# Reshaping a minibinder for a Dictyobacter oxidoreductase

The target is a PPOX class F420-dependent oxidoreductase from Dictyobacter. Every structure and outcome here is computed, and none rests on a binding measurement.

Target sequence: MSIEKEQASTPVSFDYLNGEQFILLKTFRKSGQAVPTPVWFAQDQGKLYITTMKGAAKVKRIHNNGSVLLAPCNRGGAVHGPEISGLGRELPLSEQPHAKEVLARKYGLLYKIIMTIGKLRKTQQTILEIQPGQ

Starting binder: DEEEKEELFAELEALIQEFFQRASKIGSEQAEELAEQFIKIVFKILGKNEDEDEDEEDFEFLMNELAAVFEKFEKELEKEKEKKEQ

The two are predicted to dock like this:
Amino acid sequence: MSIEKEQASTPVSFDYLNGEQFILLKTFRKSGQAVPTPVWFAQDQGKLYITTMKGAAKVKRIHNNGSVLLAPCNRGGAVHGPEISGLGRELPLSEQPHAKEVLARKYGLLYKIIMTIGKLRKTQQTILEIQPGQ
Amino acid sequence: DEEEKEELFAELEALIQEFFQRASKIGSEQAEELAEQFIKIVFKILGKNEDEDEDEEDFEFLMNELAAVFEKFEKELEKEKEKKEQ
């Protein structure tokens, strides 16, 4: 028997991030220490996509602990909205084409330039997906 | 490796030229200043290498700076478009 009606739980949604360019993404060390990183992002169907360096410490931290916190911020990390929870993962290569399309649609020429710069620096890029937490 | 690098520099140059063409069509002093800021940041990013741990924070910061300048440029483009539609 199910009695799932209006629950007082906190429905998490990234809708309030519409129009935002940056989030302050907190990933966690094994010690539990939060490490804040301002990142630019794109949103599609309730999920966030973030391009970053393949070997970045935030990617390693998410592999160890996918629970993250995030809040809208300016480019320097000054928060201007509520912090919420999310569940992050590094996308496998098979899922990255869609995320790249989403990022390219939001950022256009900027995205192409950033990807070319990454290739010139010989830094492999990857994509983090964040979905709302419970 | 060297041949791939030359191809990538040519691609980057073409993309930067496209950006400057957009800035030139706006024709405002603000758009020109933003274009100069953009290339300065690109140059800083290309000049950073070797230390992956410190590079990560510098790289992310500079990429955020680049994205912020681009957003200001898009806003300047929208302002000029609205002027023409009045």

The binder has three helices. Helices 1 and 2 lay mostly hydrophobic side chains against the target's helical stretch from L109 to R121. Helix 3 reaches across target F22, P38, T52 and M53 and forms salt bridges with target K58 and R75. Each trial makes substitutions in the current lead, the best binder so far.

## The hydrophobic face and the loop

Problem 1. Binder F9 rests on target L120, L66 rests on target L110, and D55 has no lasting contact. What do F9Q, D55N and L66Q do together?

Solution. Predicted affinity is lower, and the start remains the current lead. No reliable pose emerges, so the new contacts are unknown. Making two hydrophobic contact residues polar is a plausible cause.

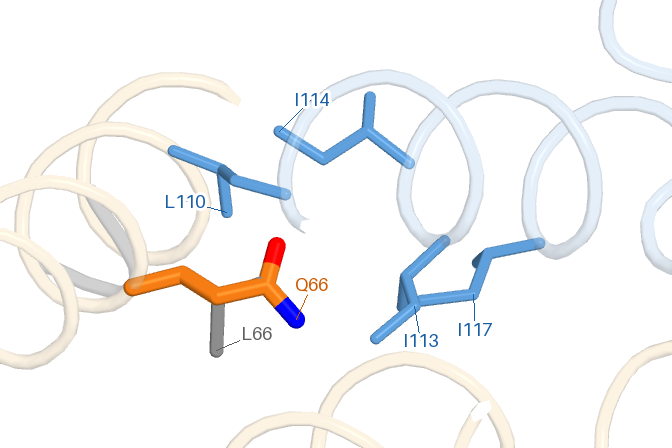
L66Q near target L110, I113, I114 and I117, with the old side chain gray, the new one orange and target residues blue. These views use one predicted model apiece and draw its polar contacts as dashes; the text follows the consensus of the predictions, so the two can differ.

Problem 2. Binder E54, in the loop before helix 3, makes no consistent target contact. Does E54M matter?

Solution. Predicted binding is essentially unchanged, and the substitution is set aside. The methionine only grazes target R121, probably too lightly to count.

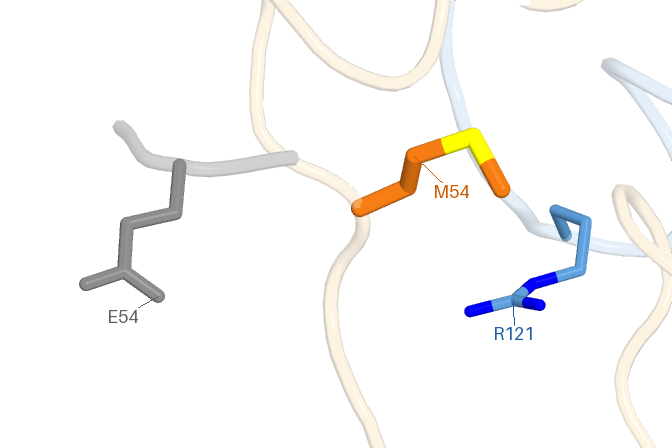
E54M near target R121, with the old binder laid onto the new pose.

Problem 3. Binder F59 lies against target M53 and R121, and F70 against target L109 and L110. What if F59Y and F70Y accompany E54M?

Solution. The trio is predicted to strengthen binding and becomes the current lead. Y59 contacts target M53 and T123, Y70 keeps both leucines, and binder K48 loses its backbone hydrogen bond to target R121. Since E54M alone is neutral, the tyrosines, which keep a ring while adding a hydroxyl, probably contribute, but their effects cannot be separated.

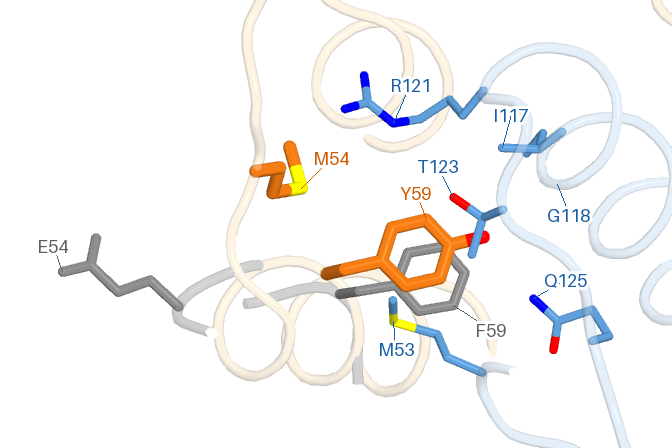
F59Y and E54M near target M53, R121 and T123.

Problem 4. Binder L8, early in helix 1, touches target K119 and L120. How does L8Y fare?

Solution. It brings a predicted gain and is carried forward. Y8 keeps both partners, and binder E11 gains a hydrogen bond to target T116. A broad ring may cover the leucine and the lysine's hydrocarbon stem more fully.

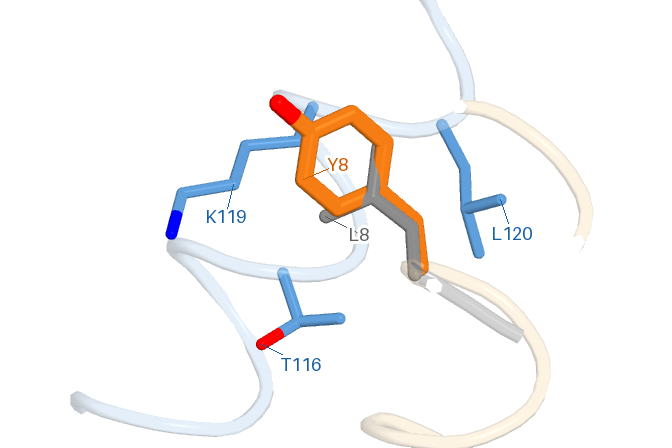
L8Y beside target T116, K119 and L120.

## Helix 2 and its surroundings

Problem 5. Binder F38 contacts target L110 and I113, and V42 contacts target I117. Binder E56 sits against target A56 and A57, hydrogen-bonding to the latter's backbone and pairing with target K58. What follows from F38V, V42A and E56Q?

Solution. The predicted loss is large, so the current lead stays. The pose shifts: V38 moves to target I117, A42 loses contact, Q56 lacks both polar links, and binder Y8 and F9 leave target L120. Reduced hydrophobic bulk and the missing charge could both be responsible.

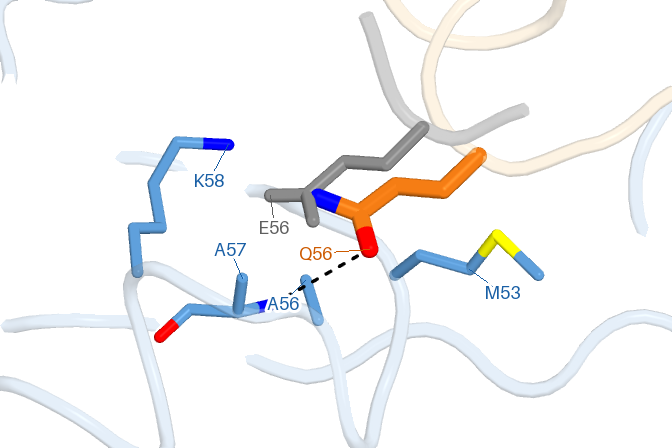
E56Q near target M53, A56, A57 and K58.

Problem 6. Binder loop residue N49 leans on target R121 and hydrogen-bonds to it. What is the effect of N49G?

Solution. Predicted affinity holds about level, and N49 is kept. Glycine hardly reaches target R121, while binder E50 gains a salt bridge with target K122. The old bond may be dispensable, or the new one may compensate.

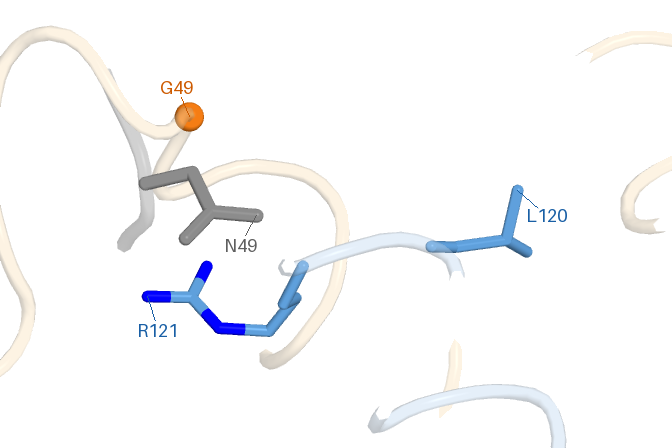
N49G beside target L120 and R121.

Problem 7. Binder F9 meets target L120, and E65 skims target R75. Binder A67 touches target F22 and makes a backbone hydrogen bond to target Q21. How do F9K, E65K and A67S compare?

Solution. This variant is a poorer predicted binder and is dropped. K9 scarcely meets target L120, K65 has no stable partner, and S67 contacts target W40. Binder N64 also loses its hold on target F22 and P38. Lysines seem ill suited beside a leucine and an arginine, though the serine may share the blame.

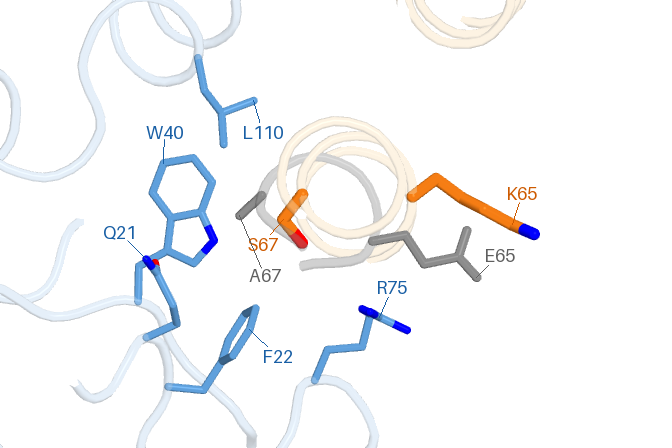
A67S and E65K near target Q21, F22, W40 and R75.

Problem 8. Binder L46 in helix 2 also presses on target L120. What does L46Y do?

Solution. It is predicted to weaken binding, so leucine stays. Y46 still contacts target L120, but binder F9 no longer does, and binder E11 loses its hydrogen bond to target T116. The larger ring may crowd helix 1 aside.

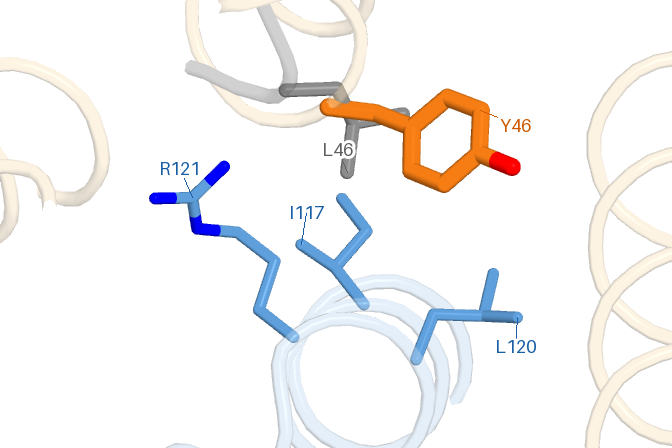
L46Y near target I117, L120 and R121.

## Helix 3 and the neighbouring hydrophobic face

Problem 9. Binder E60 hydrogen-bonds to target T52 and forms a salt bridge with target K58. What happens with E60L?

Solution. Predicted affinity is much lower, and E60 is retained. Leucine makes neither bond and only brushes target T37 and P38. This polar site appears to need the carboxylate.

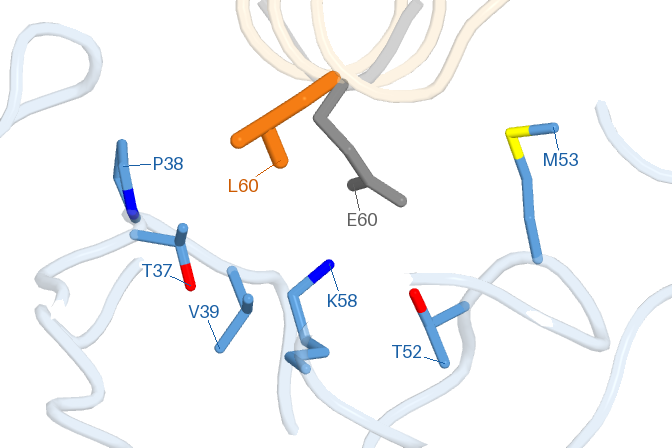
E60L among target T37, P38, T52 and K58.

Problem 10. Binder F38 covers target L110 and I113, V42 meets target I117, and A67 sits by target Q21 and F22. How do F38L, V42W and A67L fare?

Solution. They are predicted to weaken binding greatly and are discarded. W42 reaches target I113 and I117, and L67 touches target F22 and W40, but L38 has no lasting contact. Added bulk apparently cannot replace the F38 ring, or is itself a poor fit.

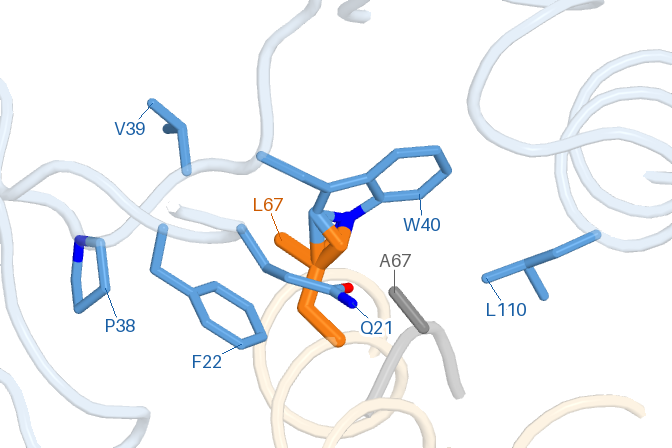
A67L near target Q21, F22 and W40.

Problem 11. Binder Y70 lies on target L109 and L110. What does Y70R change?

Solution. The result is a large predicted loss, leaving the current lead in place. Arginine hydrogen-bonds to the backbone of target K106 and contacts target Y107 and L110, but gives up L109. A charged group is probably a poor exchange for a ring on this hydrophobic patch.

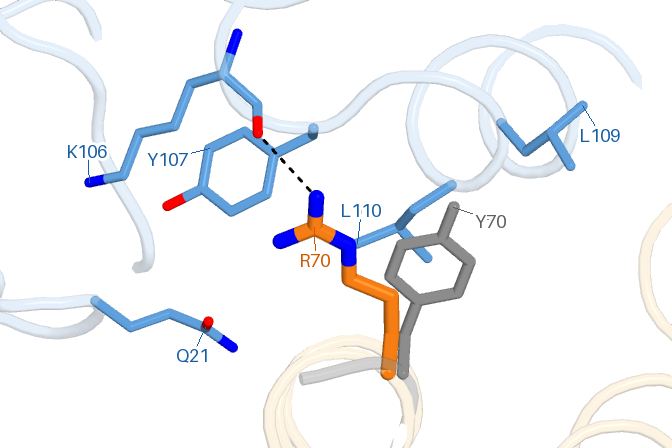
Y70R near target K106, Y107, L109 and L110.

Problem 12. Binder M63, in the middle of helix 3, contacts target I114. How does M63I compare?

Solution. Predicted affinity is higher, making this the current lead. Isoleucine keeps target I114 and adds target W40. Its branched, less flexible side chain likely fits the space between them more snugly.

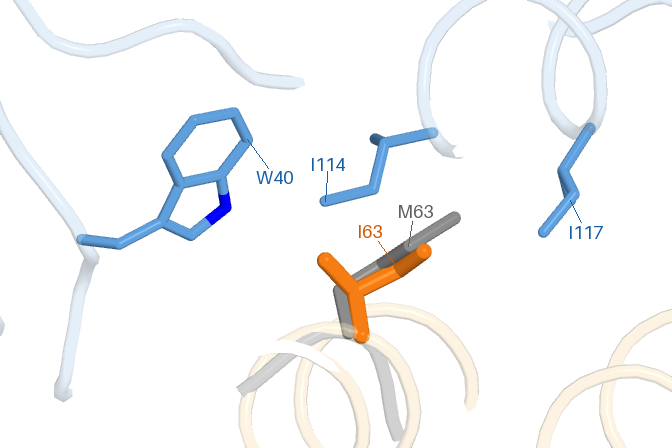
M63I beside target W40, I114 and I117.

Problem 13. Binder Y59 rests on target M53 and R121. Binder N64 touches target F22 and hydrogen-bonds to the backbone of target P38, while A67's backbone bonds to target Q21. What comes of Y59E, N64V and A67L?

Solution. This is a far poorer predicted binder and is not kept. E59 forms a salt bridge with target R121 but leaves M53. V64 contacts target F22 and R75, and L67 meets several hydrophobic target residues, including W40, yet both hydrogen bonds disappear. The new contacts seem not to repay the loss of those bonds and the ring.

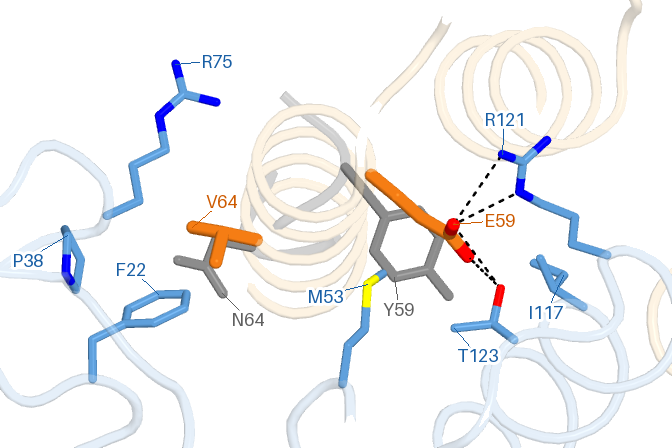
Y59E and N64V near target F22, P38, M53, R75 and R121.

## Along helices 1 and 3

Problem 14. Binder F19 sits on target L109, while E80 and K83 have no regular target contact. What do F19A, E80Q and K83L do?

Solution. Predicted affinity is sharply lower, and the current lead stands. A19 hardly reaches target L109, and Q80 and L83 remain uninvolved. The pose shifts, taking binder Y8 and F9 off target L120. Losing the F19 ring is the likeliest cause, although it is not tested alone.

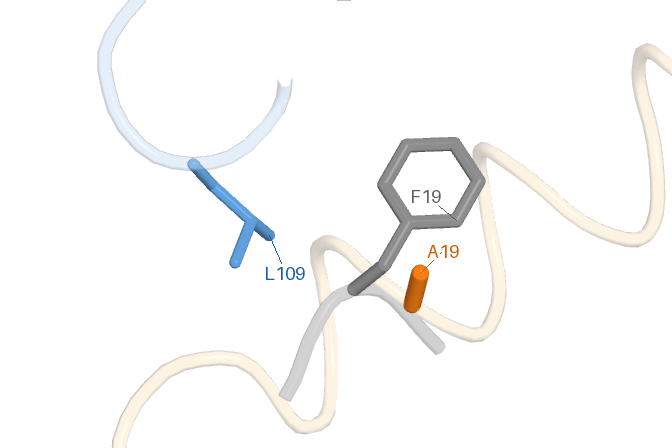
F19A beside target L109.

Problem 15. Binder N49 now has no steady partner, N64 holds target F22 and P38, and A67 bonds to target Q21. What about N49G, N64D and A67S together?

Solution. A large predicted loss rules the set out. D64 trades its old contacts for a salt bridge with target R75, S67 loses the Q21 bond, and binder E60 loses its bond to target T52. N49G is neutral in trial 6, which points toward the helix 3 substitutions.

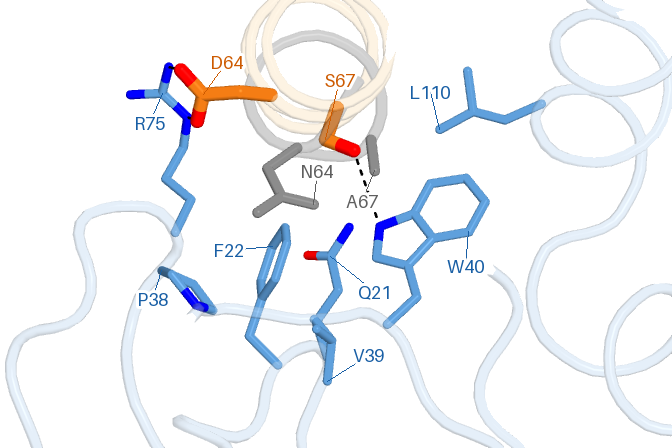
N64D and A67S near target Q21, F22, P38 and R75.

Problem 16. Binder E18 touches target L109, Y59 touches target M53 and R121, and E71 touches target Q21. How do E18R, Y59T and E71D fare?

Solution. They are predicted to weaken binding and go no further. R18 keeps target L109 but brings positive charge near target K112, T59 keeps only target M53, and D71 still meets target Q21. Repulsion, the missing ring or both could explain it.

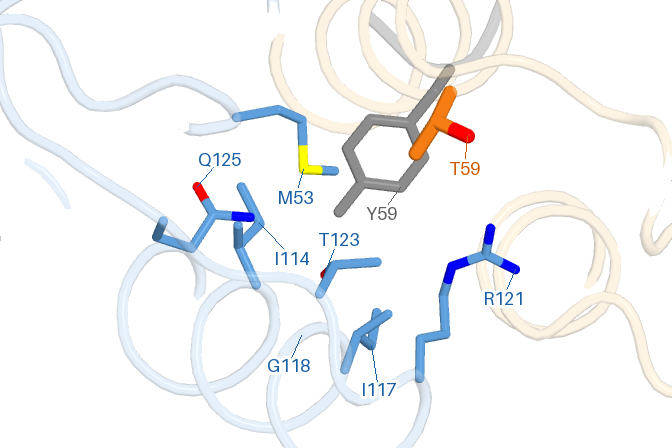
Y59T near target M53, R121 and T123.

Problem 17. Binder A67 makes its backbone hydrogen bond to target Q21. What does A67S do by itself?

Solution. Predicted affinity is much lower, so alanine stays. Serine keeps the bond and touches target F22, while binder E65 slips off target R75. These contacts do little to explain so large an effect. A hydroxyl may be costly in these hydrophobic surroundings, and serine favors helices less than alanine does.

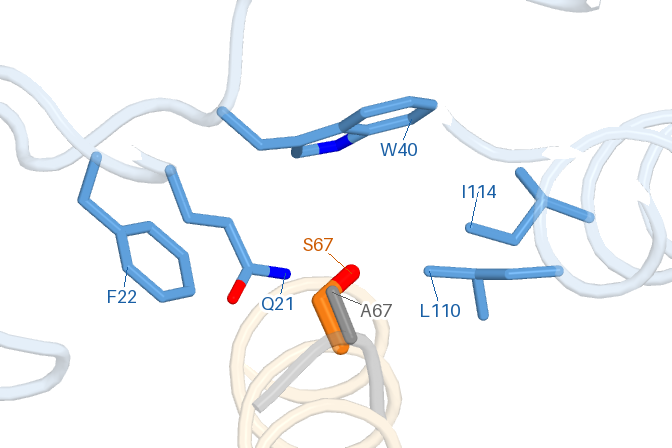
A67S near target Q21, F22, W40 and L110.

Problem 18. In the current lead, binder Y70 contacts target L110. What is the effect of Y70A?

Solution. Alanine gives a predicted loss and is not adopted. It still touches target L110 but presumably covers less of it. Together with Y70R, this suggests that the site prefers a large, uncharged ring.

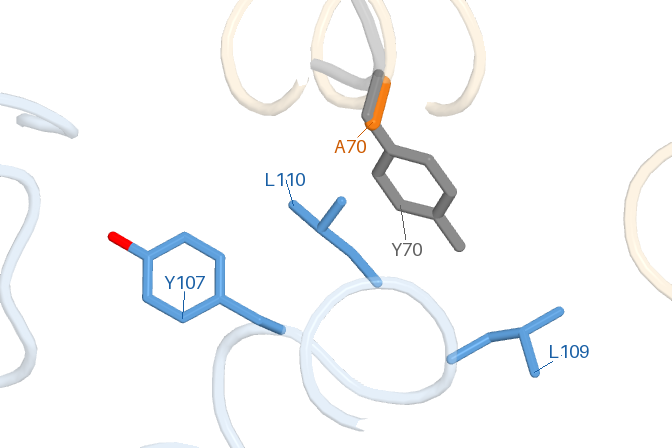
Y70A near target Y107, L109 and L110.

Problem 19. Binder K5 only skims target L120. Does K5N matter?

Solution. Predicted binding is about the same, and the current lead is kept. Asparagine grazes target L120 and K122, consistent with a peripheral position that contributes little.

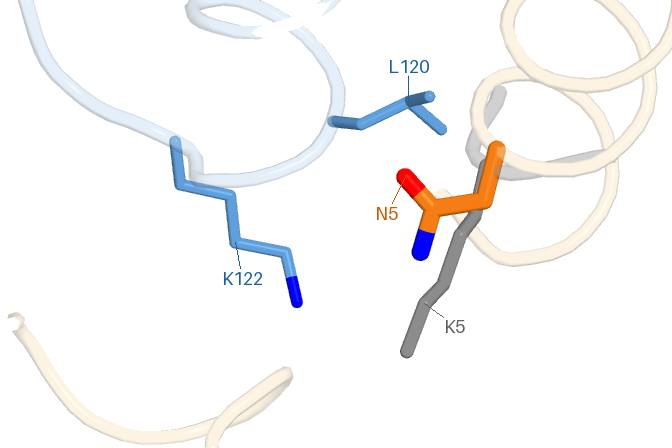
K5N near target L120 and K122.

## The final design

The best design comes from trial 12 and carries L8Y, E54M, F59Y, M63I and F70Y. It is a far better predicted binder than the start, with a confidently modelled interface.

Final binder: DEEEKEEYFAELEALIQEFFQRASKIGSEQAEELAEQFIKIVFKILGKNEDEDMDEEDYEFLINELAAVYEKFEKELEKEKEKKEQ

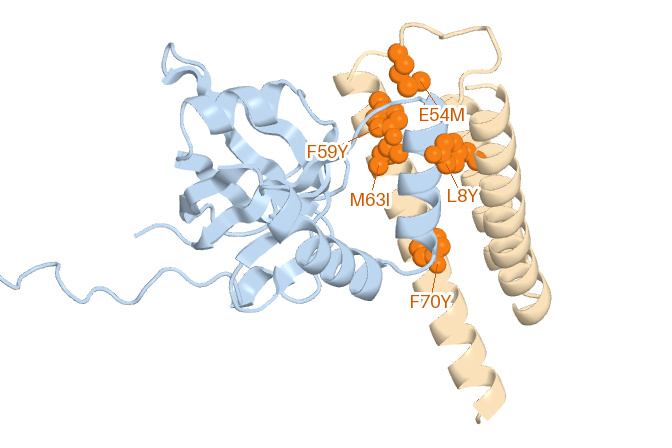
The whole final complex, with the target pale blue, the binder pale orange and the side chains that differ from the start as orange spheres.

## What this target wants

The predictions favor broad hydrophobic coverage of the target's L109 to L120 stretch. On the binder, that means tyrosine at 8, an aromatic ring at 70, leucine rather than tyrosine at 46, and isoleucine at 63 against target W40 and I114. Rings at binder positions 9, 19, 38 and 59 also look valuable, though that evidence comes from combined substitutions.

On the polar side, the predictions favor binder E60 facing target T52 and K58, and probably N64 bonding to the backbone of target P38. Binder position 67 does best as alanine, while 5, 49 and 54 tolerate the substitutions tried.

The predictions argue against shrinking the rings, putting charge on hydrophobic patches, making position 60 hydrophobic or placing serine at 67. An extra salt bridge or a greater number of contacts does not ensure a predicted gain when established interactions are given up for it.